A tryptophan sits among the leucines, alanines and glutamates of a helical patch on our target, a metalloregulator ArsR/SmtB family transcription factor from Actinomycetes.

The target's sequence is: MNASPAVDGVVVELCAVLGDETRWQILTLLGARAASASELSRELPVSRQAIAKHLELLAQVGLAERERAGREVRYRALGSRLTELAEQLETIGRGWDVRLARLKDVAESLPQE

The starting binder, a 78-residue minibinder, is: SFDISKALKKIADAASSDGKNREKGLKTLKKLRAEVLEELKEAKDDDDDDEVKKLSALLGMVNVVIFWLAKKIAEANS

Structure prediction before any mutation:
Amino acid sequence: MNASPAVDGVVVELCAVLGDETRWQILTLLGARAASASELSRELPVSRQAIAKHLELLAQVGLAERERAGREVRYRALGSRLTELAEQLETIGRGWDVRLARLKDVAESLPQE
Amino acid sequence: SFDISKALKKIADAASSDGKNREKGLKTLKKLRAEVLEELKEAKDDDDDDEVKKLSALLGMVNVVIFWLAKKIAEANS
Repeated sequence: MNASPAVDGVVVELCAVLGDETRWQILTLLGARAASASELSRELPVSRQAIAKHLELLAQVGLAERERAGREVRYRALGSRLTELAEQLETIGRGWDVRLARLKDVAESLPQE
Repeated sequence: SFDISKALKKIADAASSDGKNREKGLKTLKKLRAEVLEELKEAKDDDDDDEVKKLSALLGMVNVVIFWLAKKIAEANS
């Protein structure tokens, strides 16, 4: 039972994507139903343009996907991917000093250049 | 200053909790979330890009584990 360095890096990167309040709110709303940027801009105090950028990033990292729909581009949350991420954090959290130290190292190493 | 190791320990304990301990884990992480958000606001105000990135990853972990605990609690009650 080993944590791969590459897997830990992916987990931390995805969590960083979800560490934006607006982007998290958008994903939460998409969990309830598919929506377009225009529809989400009616529910959030955020411009349609900013929401569209958040949606594109969520789709790029595989947490949401474009839904084929008539004239509007709609998105839905990929609940299975979010569940998979949570399961990876649960596995890490089963209390091994080595894995916790590694997660800390990755979090502190995020783009420090 | 904010102790990332202590925060990660809280996240890890909550993520691996079961039974009645999930409600306690959820409460702990909601409190931690508020602390991380405040630290993130301060880091952004200070233009500390490195700290912002670290705290964003931490906030994301907290968000995901809160989602997970809520899901597991709901499943247990159904």

Every structure here is modelled, and every verdict on binding is a prediction from that model, not a measurement. That tryptophan is the target's W24, and the binder's third helix lies against it. Changes are always in the binder, and the residues they touch belong to the target.

What does S16->T do, where a serine in the first helix rests against G93 and R94? Predicted affinity rises, and this becomes the best design so far. Threonine keeps both contacts and hydrogen-bonds to D97, although binder V65 eases away from L89. Its extra methyl may help orient the hydroxyl.

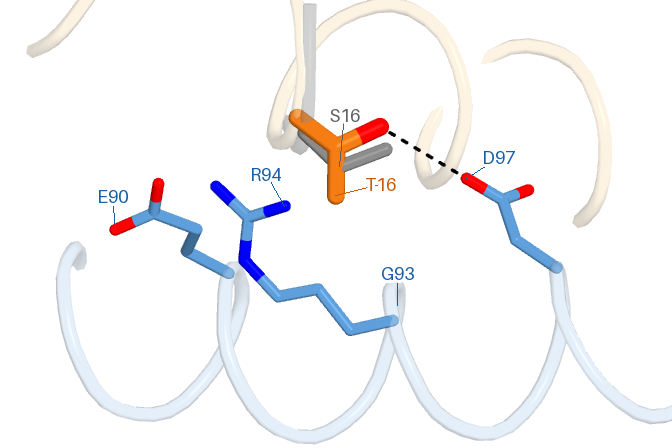
S16->T near target E90, G93, R94 and D97, with the old side chain gray, the new one orange and target residues blue. Only one of the repeated predictions is pictured each time, with dashes for its possible hydrogen bonds; the text follows the consensus of the predictions, so the two can differ.

How about L8->D + R33->I + L40->F + N63->Q? L8 lies on W96, R33 forms a salt bridge with E21, L40 grazes G19, and N63 hydrogen-bonds to the L18 backbone while touching W24. Predicted binding is far weaker, with no reliable placement of the binder. Losing the charge pair or lengthening the amide could each matter.

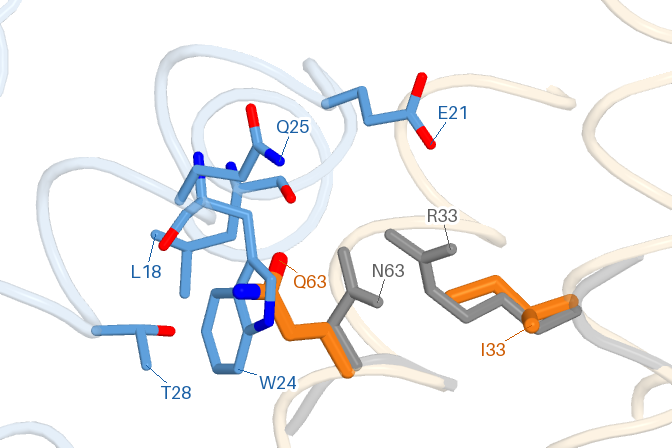
N63->Q and R33->I, overlaid on the earlier pose, near target L18, E21 and W24.

What follows from L37->N + A57->R + V65->M + F67->I? The old residues meet, in order, E21, A16, the edge of L89, and both W24 and L82. The set is predicted to be severely damaging, and the model cannot settle on a complex. Arginine may fit poorly in a small nonpolar spot, but any of the four could be responsible.

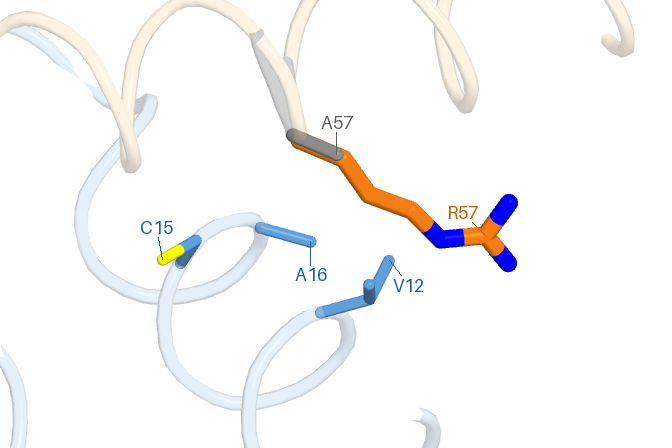
A57->R, overlaid on the earlier pose, near target V12, C15 and A16.

And D18->E + A57->V + L59->S + W68->R? D18, in a loop, has no lasting partner; A57 touches A16, L59 touches G19, and W68 lies on A86 and E87. Predicted binding is stronger, and all four changes carry forward. E18 pairs with R94, V57 adds V12, and S59 hydrogen-bonds to the G19 backbone. R68 keeps A86 and forms salt bridges with E87 and E90. Binder K72 also reaches E90 and V64 gains L82, while K71 loses a hydrogen bond to T83. Better charge matching is plausible, though no change is isolated.

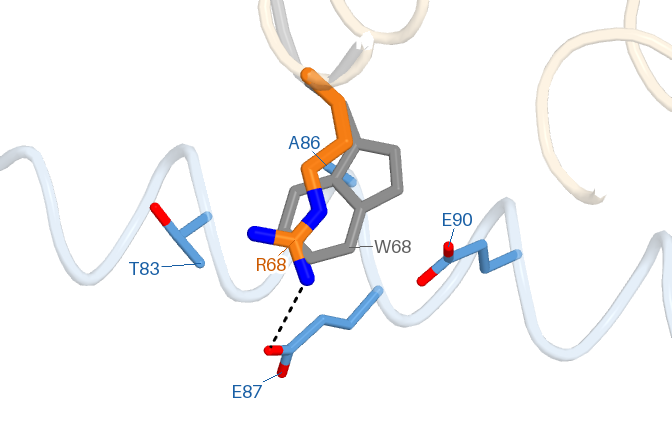
W68->R near target T83, A86, E87 and E90.

What happens with A15->D, where alanine sits against E90? Predicted affinity falls sharply. Aspartate hardly reaches E90, which R68 now leans on; binder T16 loses G93 and R94, and R33 loses E21. Repulsion between neighboring carboxylates probably shifts the binder.

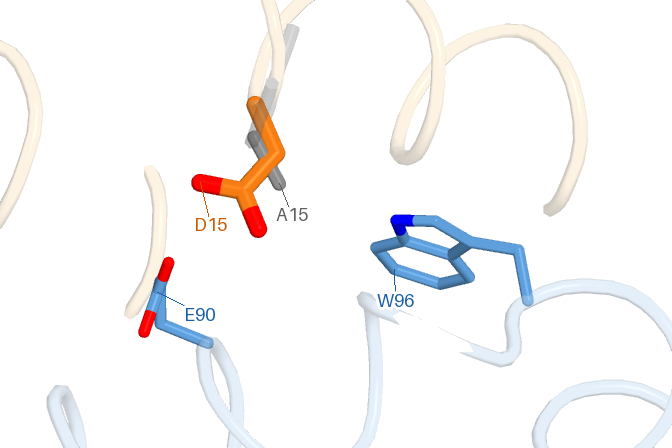
A15->D near target E90 and W96, with the old binder overlaid on the new pose.

How does A12->S + E18->F + N63->H + V64->A fare? A12 brushes G93, E18 pairs with R94, N63 holds the L18 backbone and W24, and V64 nestles among L82, L85, A86 and L89. It is predicted to weaken binding greatly. H63 keeps the hydrogen bond, but F18 has no steady partner and A64 retains only L85. Binder F67 also loses W24, and K72 loses E90. An underfilled hydrophobic patch is one likely contributor.

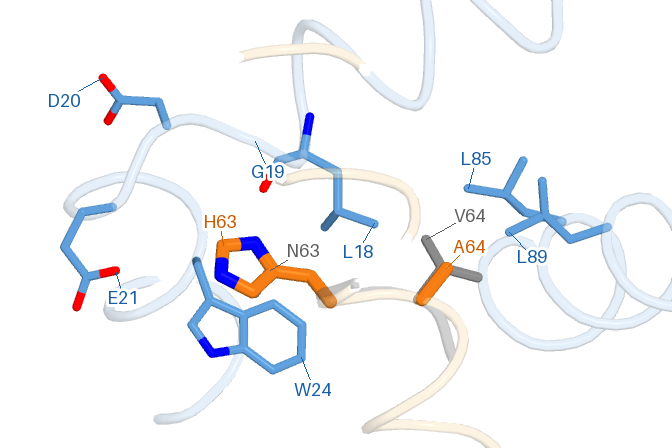
V64->A and N63->H near target L18, W24, L85 and L89, with the old binder overlaid on the new pose.

What of T16->H + S56->V + G60->V + N63->L? T16 touches G93 and R94, S56 skims C15, A16 and G19, G60 skims C15, L18 and G19, and N63 bonds to the L18 backbone. Predicted binding is much weaker, and no dependable pose emerges. Leucine's side chain cannot make that hydrogen bond, and the valines may crowd the target helix.

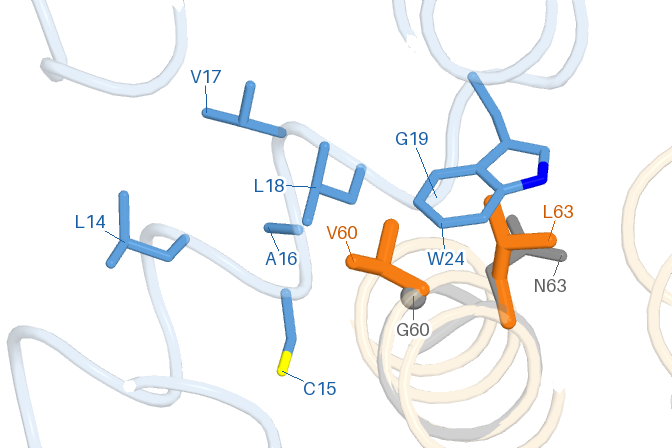
G60->V and N63->L, overlaid on the earlier pose, near target C15, L18, G19 and W24.

What does V57->F do to a position resting on V12 and A16? Predicted affinity drops steeply. The ring touches V12 and C15 but gives up A16, suggesting it is too large to sit where valine does.

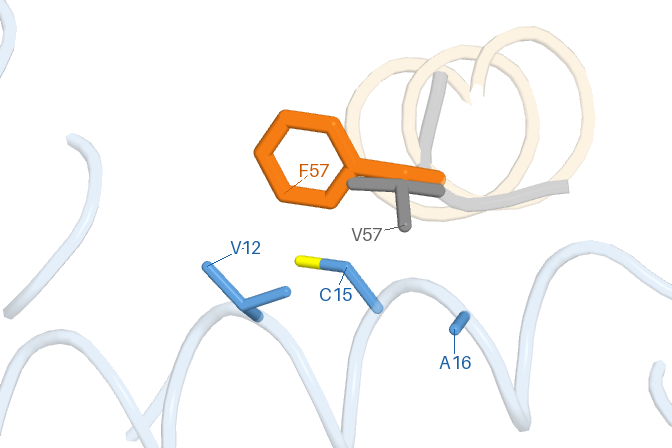
V57->F near target V12, C15 and A16.

Where does A15->F + L37->V + N63->L + K72->S lead? A15 touches E90, L37 just reaches E21, N63 engages L18 and W24, and K72 pairs with E90. This mutant is predicted to bind far more weakly, and its placement is uncertain. It removes side chains that make a hydrogen bond and a salt bridge while adding bulk beside E90, so the blame cannot be assigned.

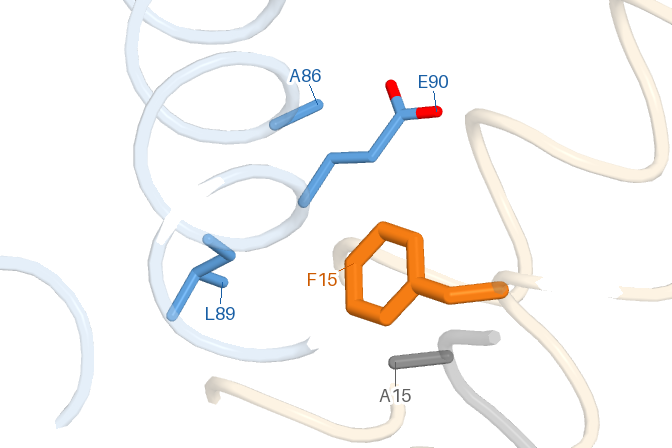
A15->F near target A86, L89 and E90.

What about F67->L, replacing the ring that lies on W24 and L82? The change is predicted to be highly damaging. Leucine keeps W24 but loses L82, as does binder V64, and the R33 and K72 salt bridges disappear. A broad ring seems to help seat the whole helix.

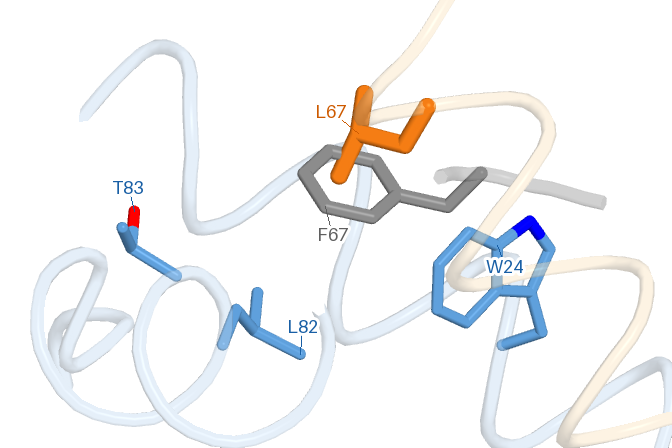
F67->L near target W24, L82 and T83.

How does the complex respond to A15->L + S59->D + V65->A + F67->P? A15 touches E90, S59 bonds to the G19 backbone, V65 grazes L89, and F67 covers W24 and L82. Predicted affinity plunges, leaving no trustworthy pose. Proline removes the ring and tends to disrupt helices, while aspartate lacks serine's hydrogen-bond donor; either could contribute.

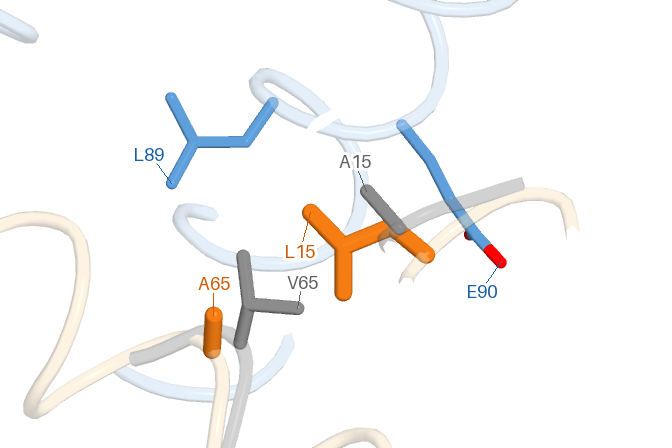
A15->L and V65->A, overlaid on the earlier pose, near target L89 and E90.

And F67->W, at that same contact with W24 and L82? It is predicted to be advantageous, and joins the best design so far. Tryptophan keeps both partners and adds T83. Taken with the leucine result, this suggests the patch rewards a wide aromatic surface.

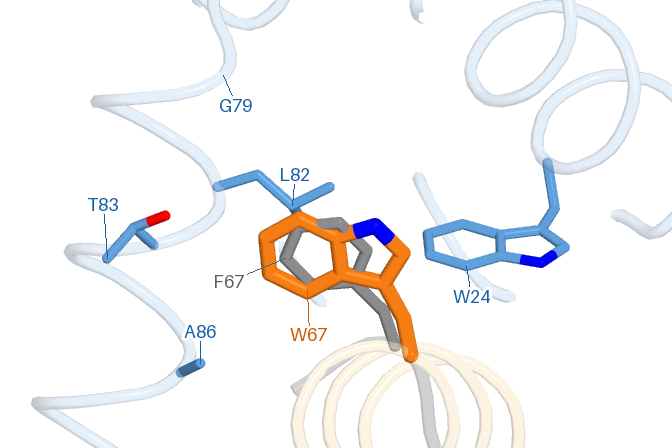
F67->W near target W24, G79, L82, T83 and A86.

What comes of K9->W, where a first-helix lysine only brushes W96? Predicted binding is about the same, so lysine stays. The new ring lies against L100, apparently too peripheral a contact to add much.

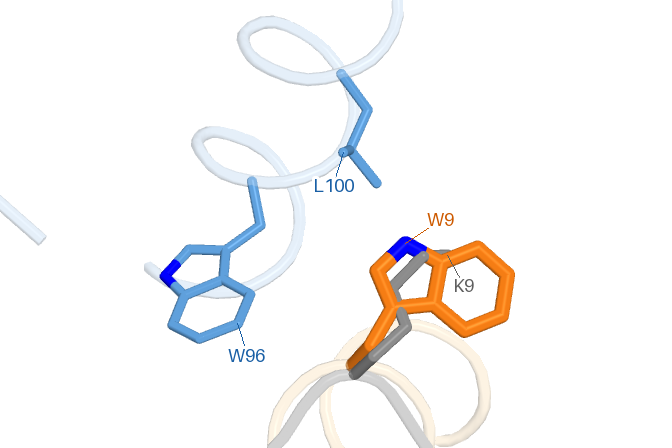
K9->W near target W96 and L100.

What does G60->I do, where glycine passes lightly over C15, L18 and G19? It is predicted to weaken binding drastically, and the model finds no convincing arrangement. The helices probably approach too closely here for a branched side chain, which also fits the earlier mutant containing valine.

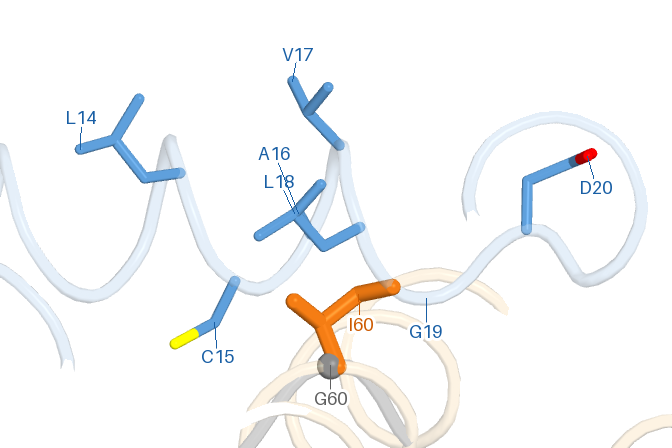
G60->I, overlaid on the earlier pose, near target C15, L18 and G19.

How about K9->G, removing the side chain that brushes W96? It is predicted to be tolerated, with no real gain, and is not kept. Glycine still grazes W96. Since large and tiny residues fare alike, this position probably contributes little.

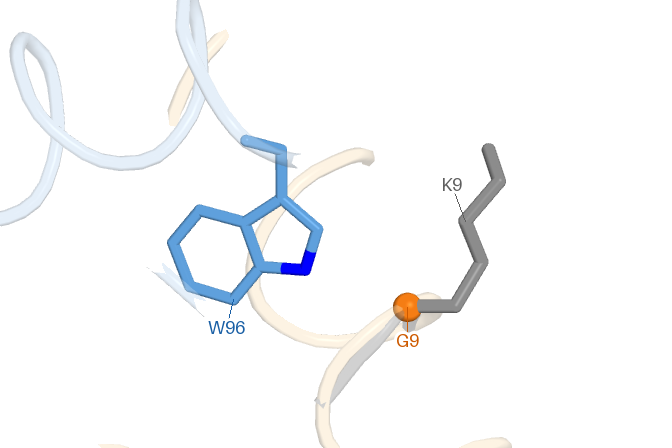
K9->G near target W96, with the old binder overlaid on the new pose.

What follows from R33->Y, where the second helix forms its salt bridge with E21? Predicted affinity falls. Tyrosine scarcely contacts E21, and the missing positive charge is the likely reason.

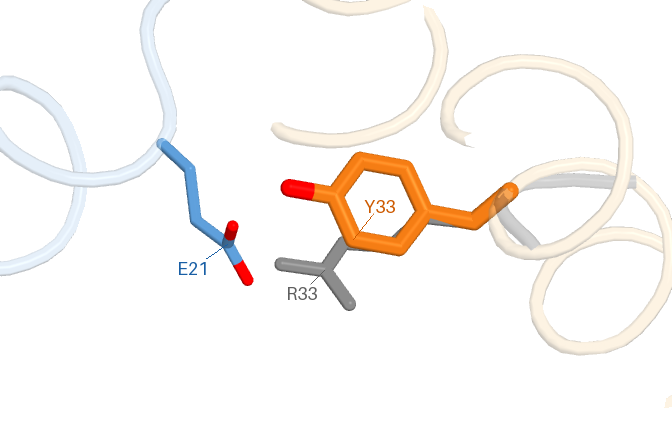
R33->Y near target E21.

The best design overall therefore carries S16->T + D18->E + A57->V + L59->S + F67->W + W68->R. Its predicted binding is far stronger than the starting binder's, and its interface is modelled with confidence.

Its sequence is: SFDISKALKKIADAATSEGKNREKGLKTLKKLRAEVLEELKEAKDDDDDDEVKKLSVLSGMVNVVIWRLAKKIAEANS

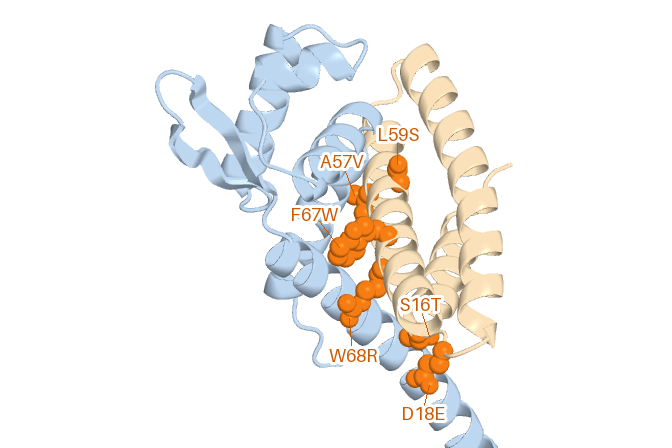
The final complex, with the target pale blue, the binder pale orange and the side chains that differ from the start as orange spheres.

So what does this target want? The predictions favor a binder whose third helix carries the interface: a large aromatic at 67 over W24, L82 and T83, glycine at 60 for close approach, and a compact hydrophobe at 57 against V12 and A16. Valine at 64 fills the leucine-rich patch, while serine at 59 and asparagine at 63 bond to the target backbone, though these were changed only in combinations.

Around that core, the predictions favor threonine at 16 and positive charges facing the target's glutamates: binder R33 for E21 and, on less direct evidence, R68 and K72 for E87 and E90. Position 9 appears flexible, and binder D13 remains near the like-charged target D97, an untested pairing. They disfavor an acid at 15, bulk at 57 or 60, shrinking the ring at 67 to leucine, and giving up the charge at 33.